# Reading a nanobody interface, swap by swap

The target was a GAF domain-containing protein from *Mikania micrantha*, possibly just one domain of it.

Target sequence: MNSEGIENIINEFIYEKGSALFQCWQYKLDQGNPSLTVEGQPFRFYKKCKGLERYRTNCLTNDESQQYLLDGLPAEERIAYQRTSSDPNQAMGLLVVPVYKGTRLVGFIELTTHKPKKDYDDEFLRLSSLLKREGFATKGLTV

Starting nanobody: DVQLQASGGGSVQAGGSLRLSCVASQNISDLLGVGWYRQVPGSQRERVALIFDGRTRYAGSVEGRFTISRDNAKNSIYLQMNNLKPEDSAVYYCRAFGFGDYWGQGTQVTVSS

Structure prediction before any mutation:
């Protein structure tokens, strides 16, 4: 999933409503076993926040952190939902967008926000537009 | 931009010891995590030892033999490797990560039986 197109998207995507993390999960199928990783994938912090730094560091170091995405693989689309953080005093917002090249799932883009929003419709529409421009799709449309 | 310089690799007989060092070009004390990874040709890079958010974690294959440490005053990360085995032979990479993500160039460790 690491490519010039994804780098262009991350450099152009703007979030101004507070602290946020934009990160990318690469999908891999290793001997029939699906896995996801943020290793070697682009990321961006929009405003530094210790909670988001801790969250991303956990994504890099804890193989179980990918499980929520793996559990969601049968669903074709994922929209924004609020996720309770591992810190019970801090809930973060989450937008997860599957990324396809043609019919092949290549990974996910994740926007995690320190303060959850009611919805992420604007962010999803802007991200979908950028993805299309770079030759990607947000769902596995037929050929 | 932060550059990491790894050193201290070399050849050693099984049962021997090595101490790896990694020096950052800038202050990395603000970064939440540091670590050592290793890779043999044809294999994926694996985690060896991490310090992250005040906690230390080791791969099961090295626990009790390797010790990671961090010296913020010297902008340095260390890996003490004791009782080395041939399967520890690899290129070892230091890493500093958090708001940024920085890798060293690697240092070769070769353990002969």
């Amino acid at each position: 999933m690491n490519s010039e197109g994804i780098e262009n998207i991350i450099n152009e995507f703007i979030y101004e409503k507070g602290s946020a993390l934009f990160q990318c999960w690469q999908y891999k199928l290793d001997q029939g076993n699906p896995s996801l990783t943020v290793e070697g994938q682009p990321f961006r912090f929009y405003k530094k926040c210790k909670g988001l730094e801790r969250y991303r560091t956990n994504c890099l170091t804890n193989d179980e952190s990918q499980q929520y995405l793996l559990d969601g693989l049968p669903a074709e689309e994922r929209i924004a939902y609020q996720r309770t953080s591992s810190d019970p005093n801090q809930a973060m917002g989450l937008l997860v967008v599957p990324v396809y090249k043609g019919t092949r799932l290549v990974g996910f883009i994740e926007l995690t926000t320190h303060k959850p929003k009611k919805d992420y419709d604007d962010e999803f529409l802007r991200l979908s537009s950028l993805l299309k421009r770079e030759g990607f799709a947000t769902k596995g449309l037929t050929v | 931009d932060v550059q990491l310089q790894a050193s201290g690799g070399g050849s050693v007989q099984a049962g021997g010891s090595l101490r790896l060092s990694c020096v950052a070009s800038q202050n990395i004390s603000d970064l939440l995590g540091v670590g050592w990874y290793r890779q043999v040709p044809g294999s994926q890079r694996e985690r060896v030892a991490l310090i992250f958010d005040g906690r230390t974690r080791y791969a099961g294959s090295v626990e009790g033999r390797f010790t990671i440490s961090r010296d913020n005053a010297k902008n340095s990360i260390y890996l003490q490797m004791n009782n080395l085995k041939p399967e520890d032979s690899a290129v070892y990479y230091c890493r500093a990560f958090g708001f940024g993500d920085y890798w060293g160039q690697g240092t070769q460790v070769t353990v002969s039986s």

The site centred on a helical stretch of the target from Lys50 to Asp63, flanked by the strand residues Phe43 and Phe45 and the loop residues Glu39, Lys48 and Cys49. Numbering is sequential along each chain and follows no antibody scheme.

Each round applied one or two swaps to the best design so far, the incumbent. All structures and outcomes were computed, and none was measured in an experiment.

## CDR3 and the target's strands and loops

Round 1 tried Phe99→His in the binder's CDR3, and the variant ranked far lower than the starting design. Phe99 had nestled among the target's Phe45, Lys48, Cys49 and Glu53, with a backbone hydrogen bond to Glu53. The histidine version could not be placed reliably. A smaller, more polar ring may have been a poor match for Phe45 and its neighbours.

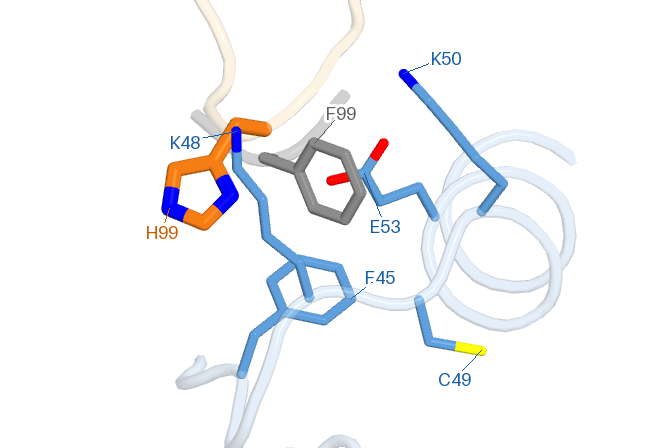
Phe99→His beside target Phe45, Lys48, Cys49 and Glu53, with the old side chain in gray, the new one in orange and target residues in blue. In every panel, a dashed line is a polar contact in that particular model; a bond that most other predictions lack is treated as absent in the text.

Gly100→Phe, in round 2, was far inferior by the score. The glycine had only grazed the target's Phe43, and a ring there yielded no dependable model of the complex. The loop perhaps needed glycine's small size or backbone freedom.

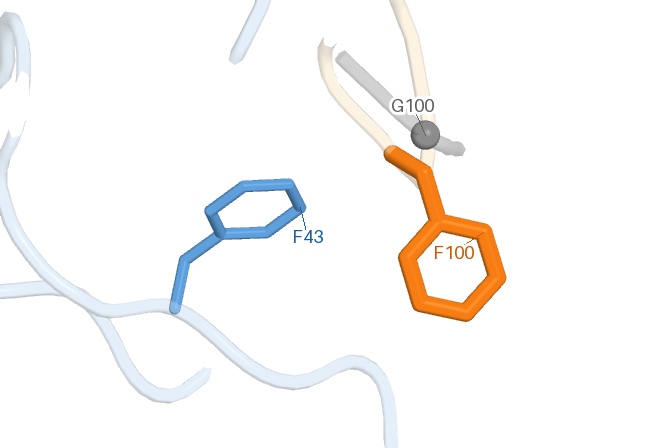
Gly100→Phe near target Phe43, overlaid on the incumbent's pose.

Round 3 brought Arg95→Ile, which was predicted to destabilize the complex severely. The arginine had formed a salt bridge with the target's Glu39. Short, uncharged isoleucine cannot replace that pairing, which may be why the binding pose became uncertain.

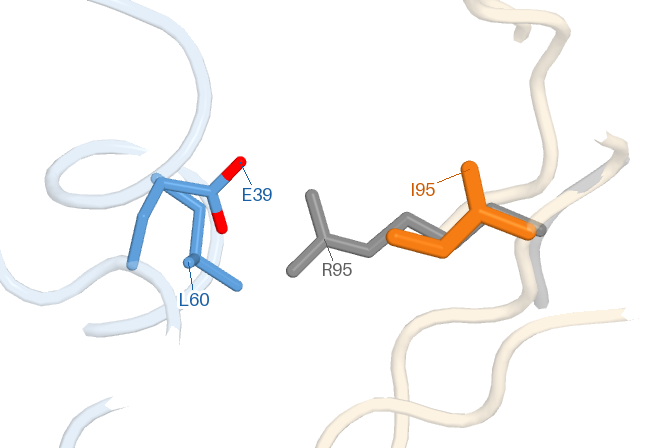
Arg95→Ile with target Glu39 and Leu60, overlaid on the incumbent's pose.

In round 4, Asp101→Tyr ranked far worse. The aspartate had rested against the target's Phe43, close to the like charge of Glu39. Removing that repulsion might look helpful, but no convincing pose emerged. Either tyrosine was too bulky, or the aspartate contributed more than its contacts suggested.

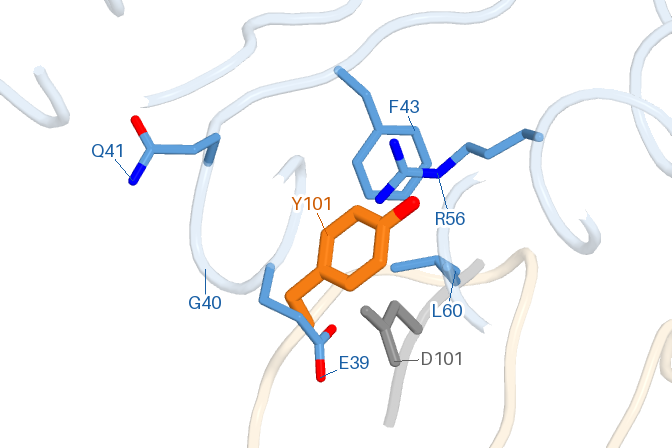
Asp101→Tyr among target Glu39, Phe43, Arg56 and Leu60, overlaid on the incumbent's pose.

## CDR1 and CDR2 along the helix

Round 5 combined Leu32→Ser + Leu50→Arg and ranked far below the incumbent. Leu32 had lain across the target's Glu53, Arg54 and Thr57, its backbone bonded to Glu53, while Leu50 had touched Thr61. Losing hydrophobic cover on the helix could explain the lack of a reliable pose, though neither swap could be blamed alone.

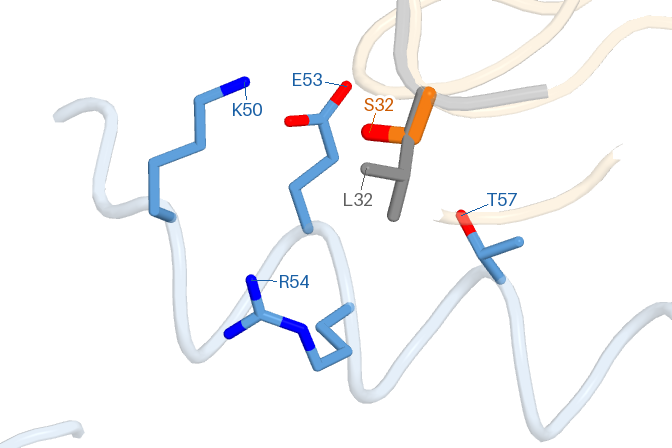
Leu32→Ser with target Lys50, Glu53, Arg54 and Thr57, overlaid on the incumbent's pose.

Asp30→Asn followed in round 6 and was far inferior by the score. Asp30 had merely brushed the target's Lys50 and Glu53, yet the variant had no trustworthy placement. Those contacts did not explain the result, although a swap that keeps the shape points toward a role for the negative charge.

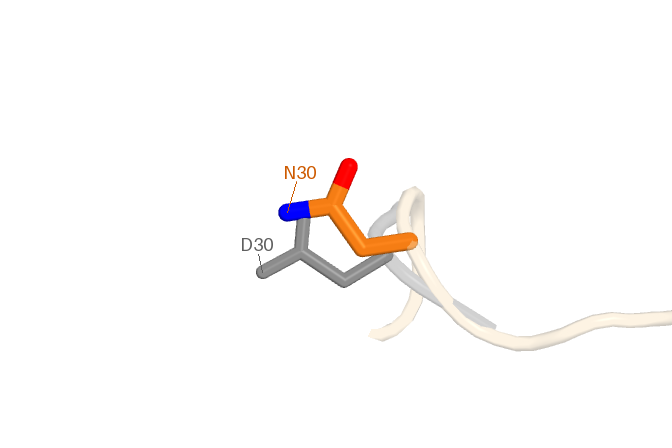
Asp30→Asn overlaid on the incumbent's pose, with no target residue near enough to draw.

Round 7 tested Arg55→Lys, which ranked higher and became the incumbent. Neither side chain kept a steady contact with the target, and the differences appeared elsewhere. The binder's Arg57 gained a hydrogen bond to the backbone of target Thr61, and its Phe97 reached Leu60. Its Asp101 traded proximity to Glu39 for a salt bridge with target Arg56. Meanwhile, the backbone bonds from Leu32 and Phe99 to target Glu53 disappeared. The swap may have shifted how the nanobody sat, but no direct contact accounted for the gain.

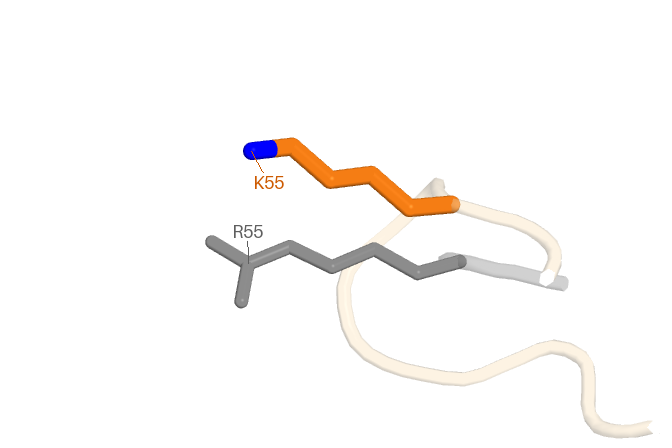
Arg55→Lys, with no target residue close enough to appear.

## The tip of CDR3

Phe99→Tyr, in round 8, was predicted to stabilize the complex and was carried forward alongside Lys55. The ring kept its four target neighbours, and the tyrosine added hydrogen bonds to the backbone of Cys49 and Lys50. Elsewhere, the binder's Asp30 gained a backbone bond to Lys50, while its Leu32 lost touch with Thr57 and its Arg47 lost a salt bridge with Asp63. Unlike histidine, tyrosine preserves the six-membered ring while adding a polar group, which probably suited this pocket edged by available backbone.

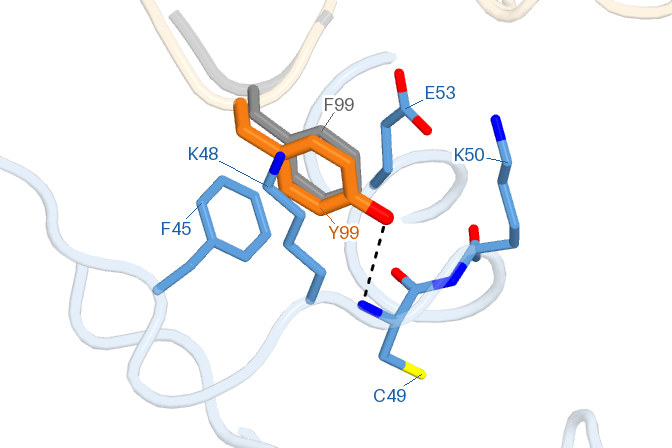
Phe99→Tyr among target Phe45, Lys48, Cys49, Lys50 and Glu53.

Round 9 introduced Gly100→Glu, and it ranked worse than the incumbent. Like glycine, the glutamate hardly met the target's Phe43. The binder regained the Arg47 salt bridge and the backbone bond from position 99 to Glu53, but lost Asp30's bond to Lys50 and Phe97's contact with Leu60. As in round 2, a side chain here seemed to disturb the fit without earning a useful contact of its own.

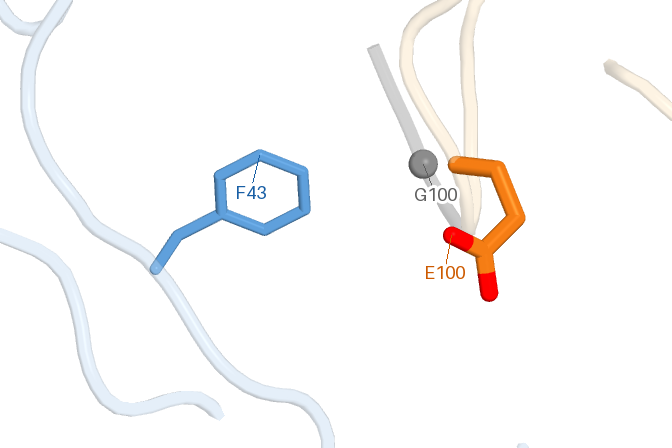
Gly100→Glu next to target Phe43.

## CDR2 and the surface around Thr57 and Thr61

In round 10, Phe52→Tyr ranked far lower. Phe52 had leaned on the target's Arg54, Thr57 and Asn58, and with tyrosine the complex could not be modelled with confidence. The same added hydroxyl that suited position 99 may have found no room against the helix.

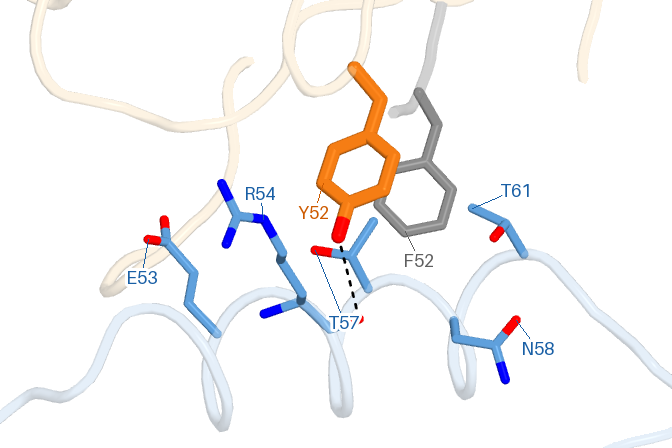
Phe52→Tyr facing target Arg54, Thr57, Asn58 and Thr61.

Round 11 paired Arg57→Leu + Asp101→Thr, a combination predicted to destabilize the complex greatly. In the incumbent, Arg57 had hydrogen-bonded to target Thr61, and Asp101 had been modelled against Phe43 and near Glu39. The variant gave no reliable pose, and the effects of removing the two charges could not be separated.

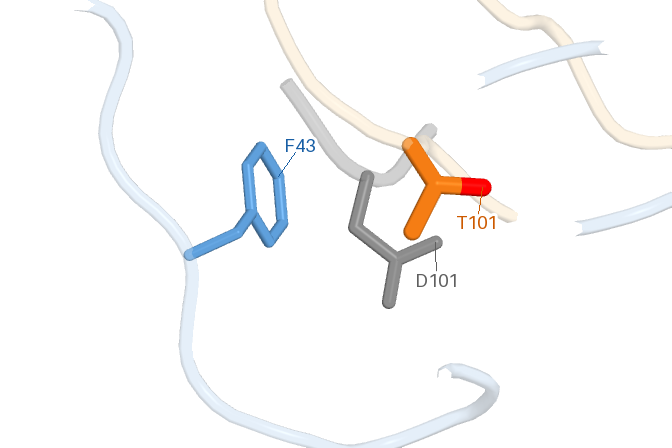
Asp101→Thr beside target Phe43, overlaid on the incumbent's pose.

Phe52→Arg, in round 12, was far inferior by the score. The ring's contacts with the helix gave way to an uncertain placement. A long, positive side chain near the target's Arg54 could have brought both crowding and repulsion.

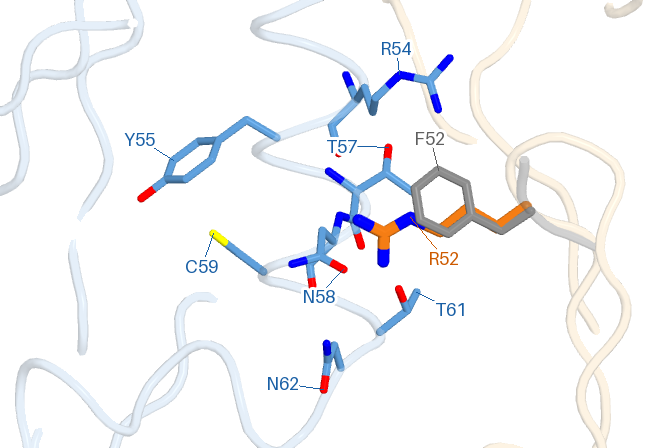
Phe52→Arg near target Arg54, Thr57, Asn58 and Thr61, overlaid on the incumbent's pose.

Round 13 joined Asp30→Asn + Phe52→Tyr and ranked far worse. Asp30 had supplied a backbone bond to target Lys50, and Phe52 had covered the helix. No credible pose remained, consistent with how each swap had fared alone.

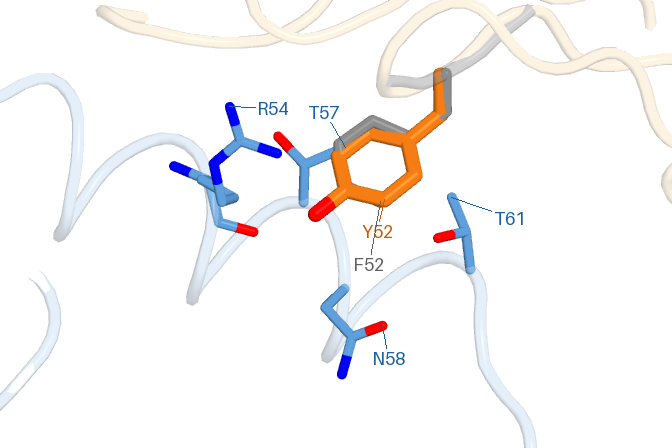
Phe52→Tyr with target Arg54, Thr57, Asn58 and Thr61, overlaid on the incumbent's pose.

Round 14 combined Phe52→Asn + Arg57→Tyr, which was far superior by the score and became the incumbent. Asn52 stayed against the target's Thr57 and formed hydrogen bonds to Thr57, Asn58 and Thr61. The binder's Tyr57 gave up the arginine's bond to Thr61 and made no lasting contact. In CDR1, Asp30 gained a salt bridge with target Lys48, and Leu32 recovered its backbone bond to Glu53.

A compact amide can both donate and accept hydrogen bonds, so it plausibly matched this polar patch better than phenylalanine, tyrosine or arginine had. Neither swap was tested alone, however, so the credit belonged to the pair.

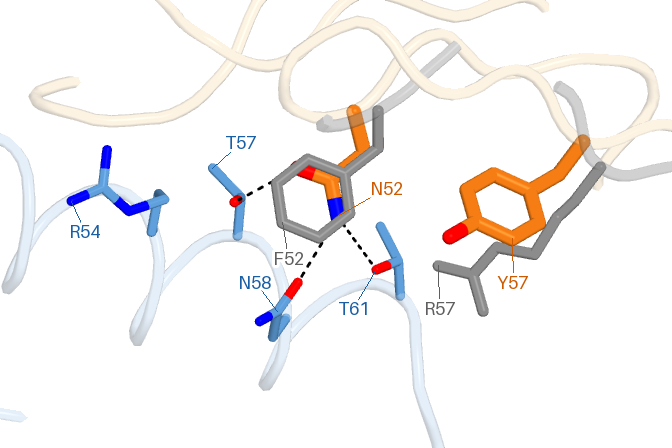
Phe52→Asn + Arg57→Tyr with target Arg54, Thr57, Asn58 and Thr61.

## CDR3 between helix and strands

Gly98→Trp + Asp101→Ile, in round 15, ranked far lower. Gly98 had lightly touched the target's Phe43, Phe45, Glu53, Arg56 and Thr57, while Asp101 had sat on Phe43 near Glu39. The variant could not be positioned with confidence. Tryptophan may have overfilled a narrow space, but losing the aspartate could also have been responsible.

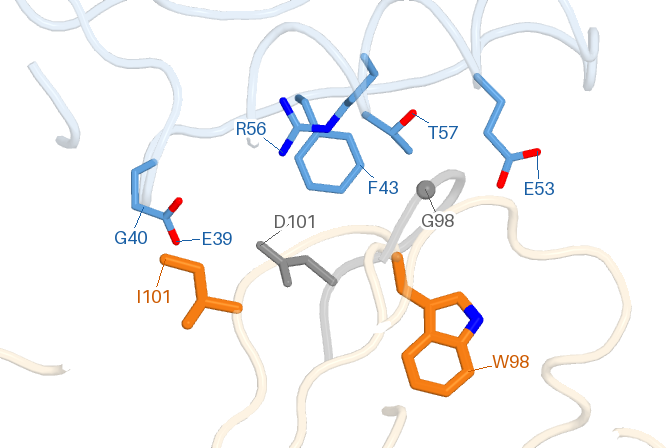
Gly98→Trp + Asp101→Ile near target Glu39, Phe43, Glu53, Arg56 and Thr57, overlaid on the incumbent's pose.

## The whole interface

The best design came from round 14 and carried Phe52→Asn + Arg55→Lys + Arg57→Tyr + Phe99→Tyr. It ranked far higher than the start, and its interface was predicted with confidence.

Final nanobody: DVQLQASGGGSVQAGGSLRLSCVASQNISDLLGVGWYRQVPGSQRERVALINDGKTYYAGSVEGRFTISRDNAKNSIYLQMNNLKPEDSAVYYCRAFGYGDYWGQGTQVTVSS

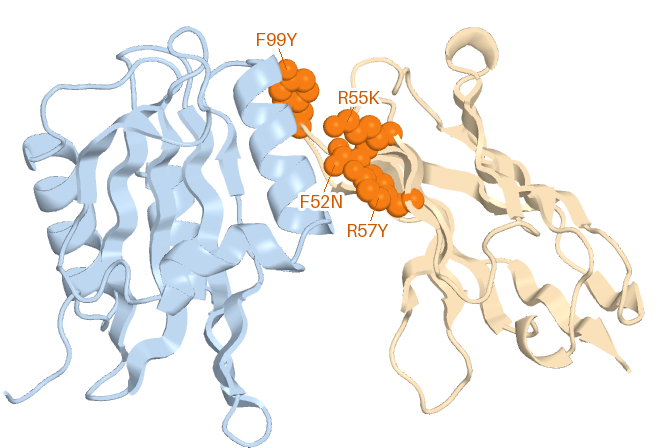
The final complex, with the target in pale blue, the binder in pale orange and side chains that differ from the start as orange spheres.

The predictions favored a binder that combined nonpolar packing with well-placed hydrogen bonds. Position 99 did best with tyrosine, its ring against target Phe45 and its hydrogen bonds reaching the backbone of Cys49 and Lys50. The binder's Leu32, Leu50 and Phe97 provided hydrophobic cover along the helix, and framework Arg47 bonded to the backbone of target Leu60 and Thr61. Facing Thr57, Asn58 and Thr61, the favored choice was a small, polar Asn52, accompanied by Tyr57. Lysine was preferred at binder position 55 for no evident direct reason.

The predictions also favored keeping the binder's charges: Arg95 opposite Glu39, Asp30 opposite Lys48, and Asp101 despite its acidic neighbour. They argued against side chains at Gly100, histidine at 99, and tyrosine or arginine at 52. On the weaker evidence of paired swaps, they also discouraged bulk at Gly98 and polar replacements for Leu32 and Leu50.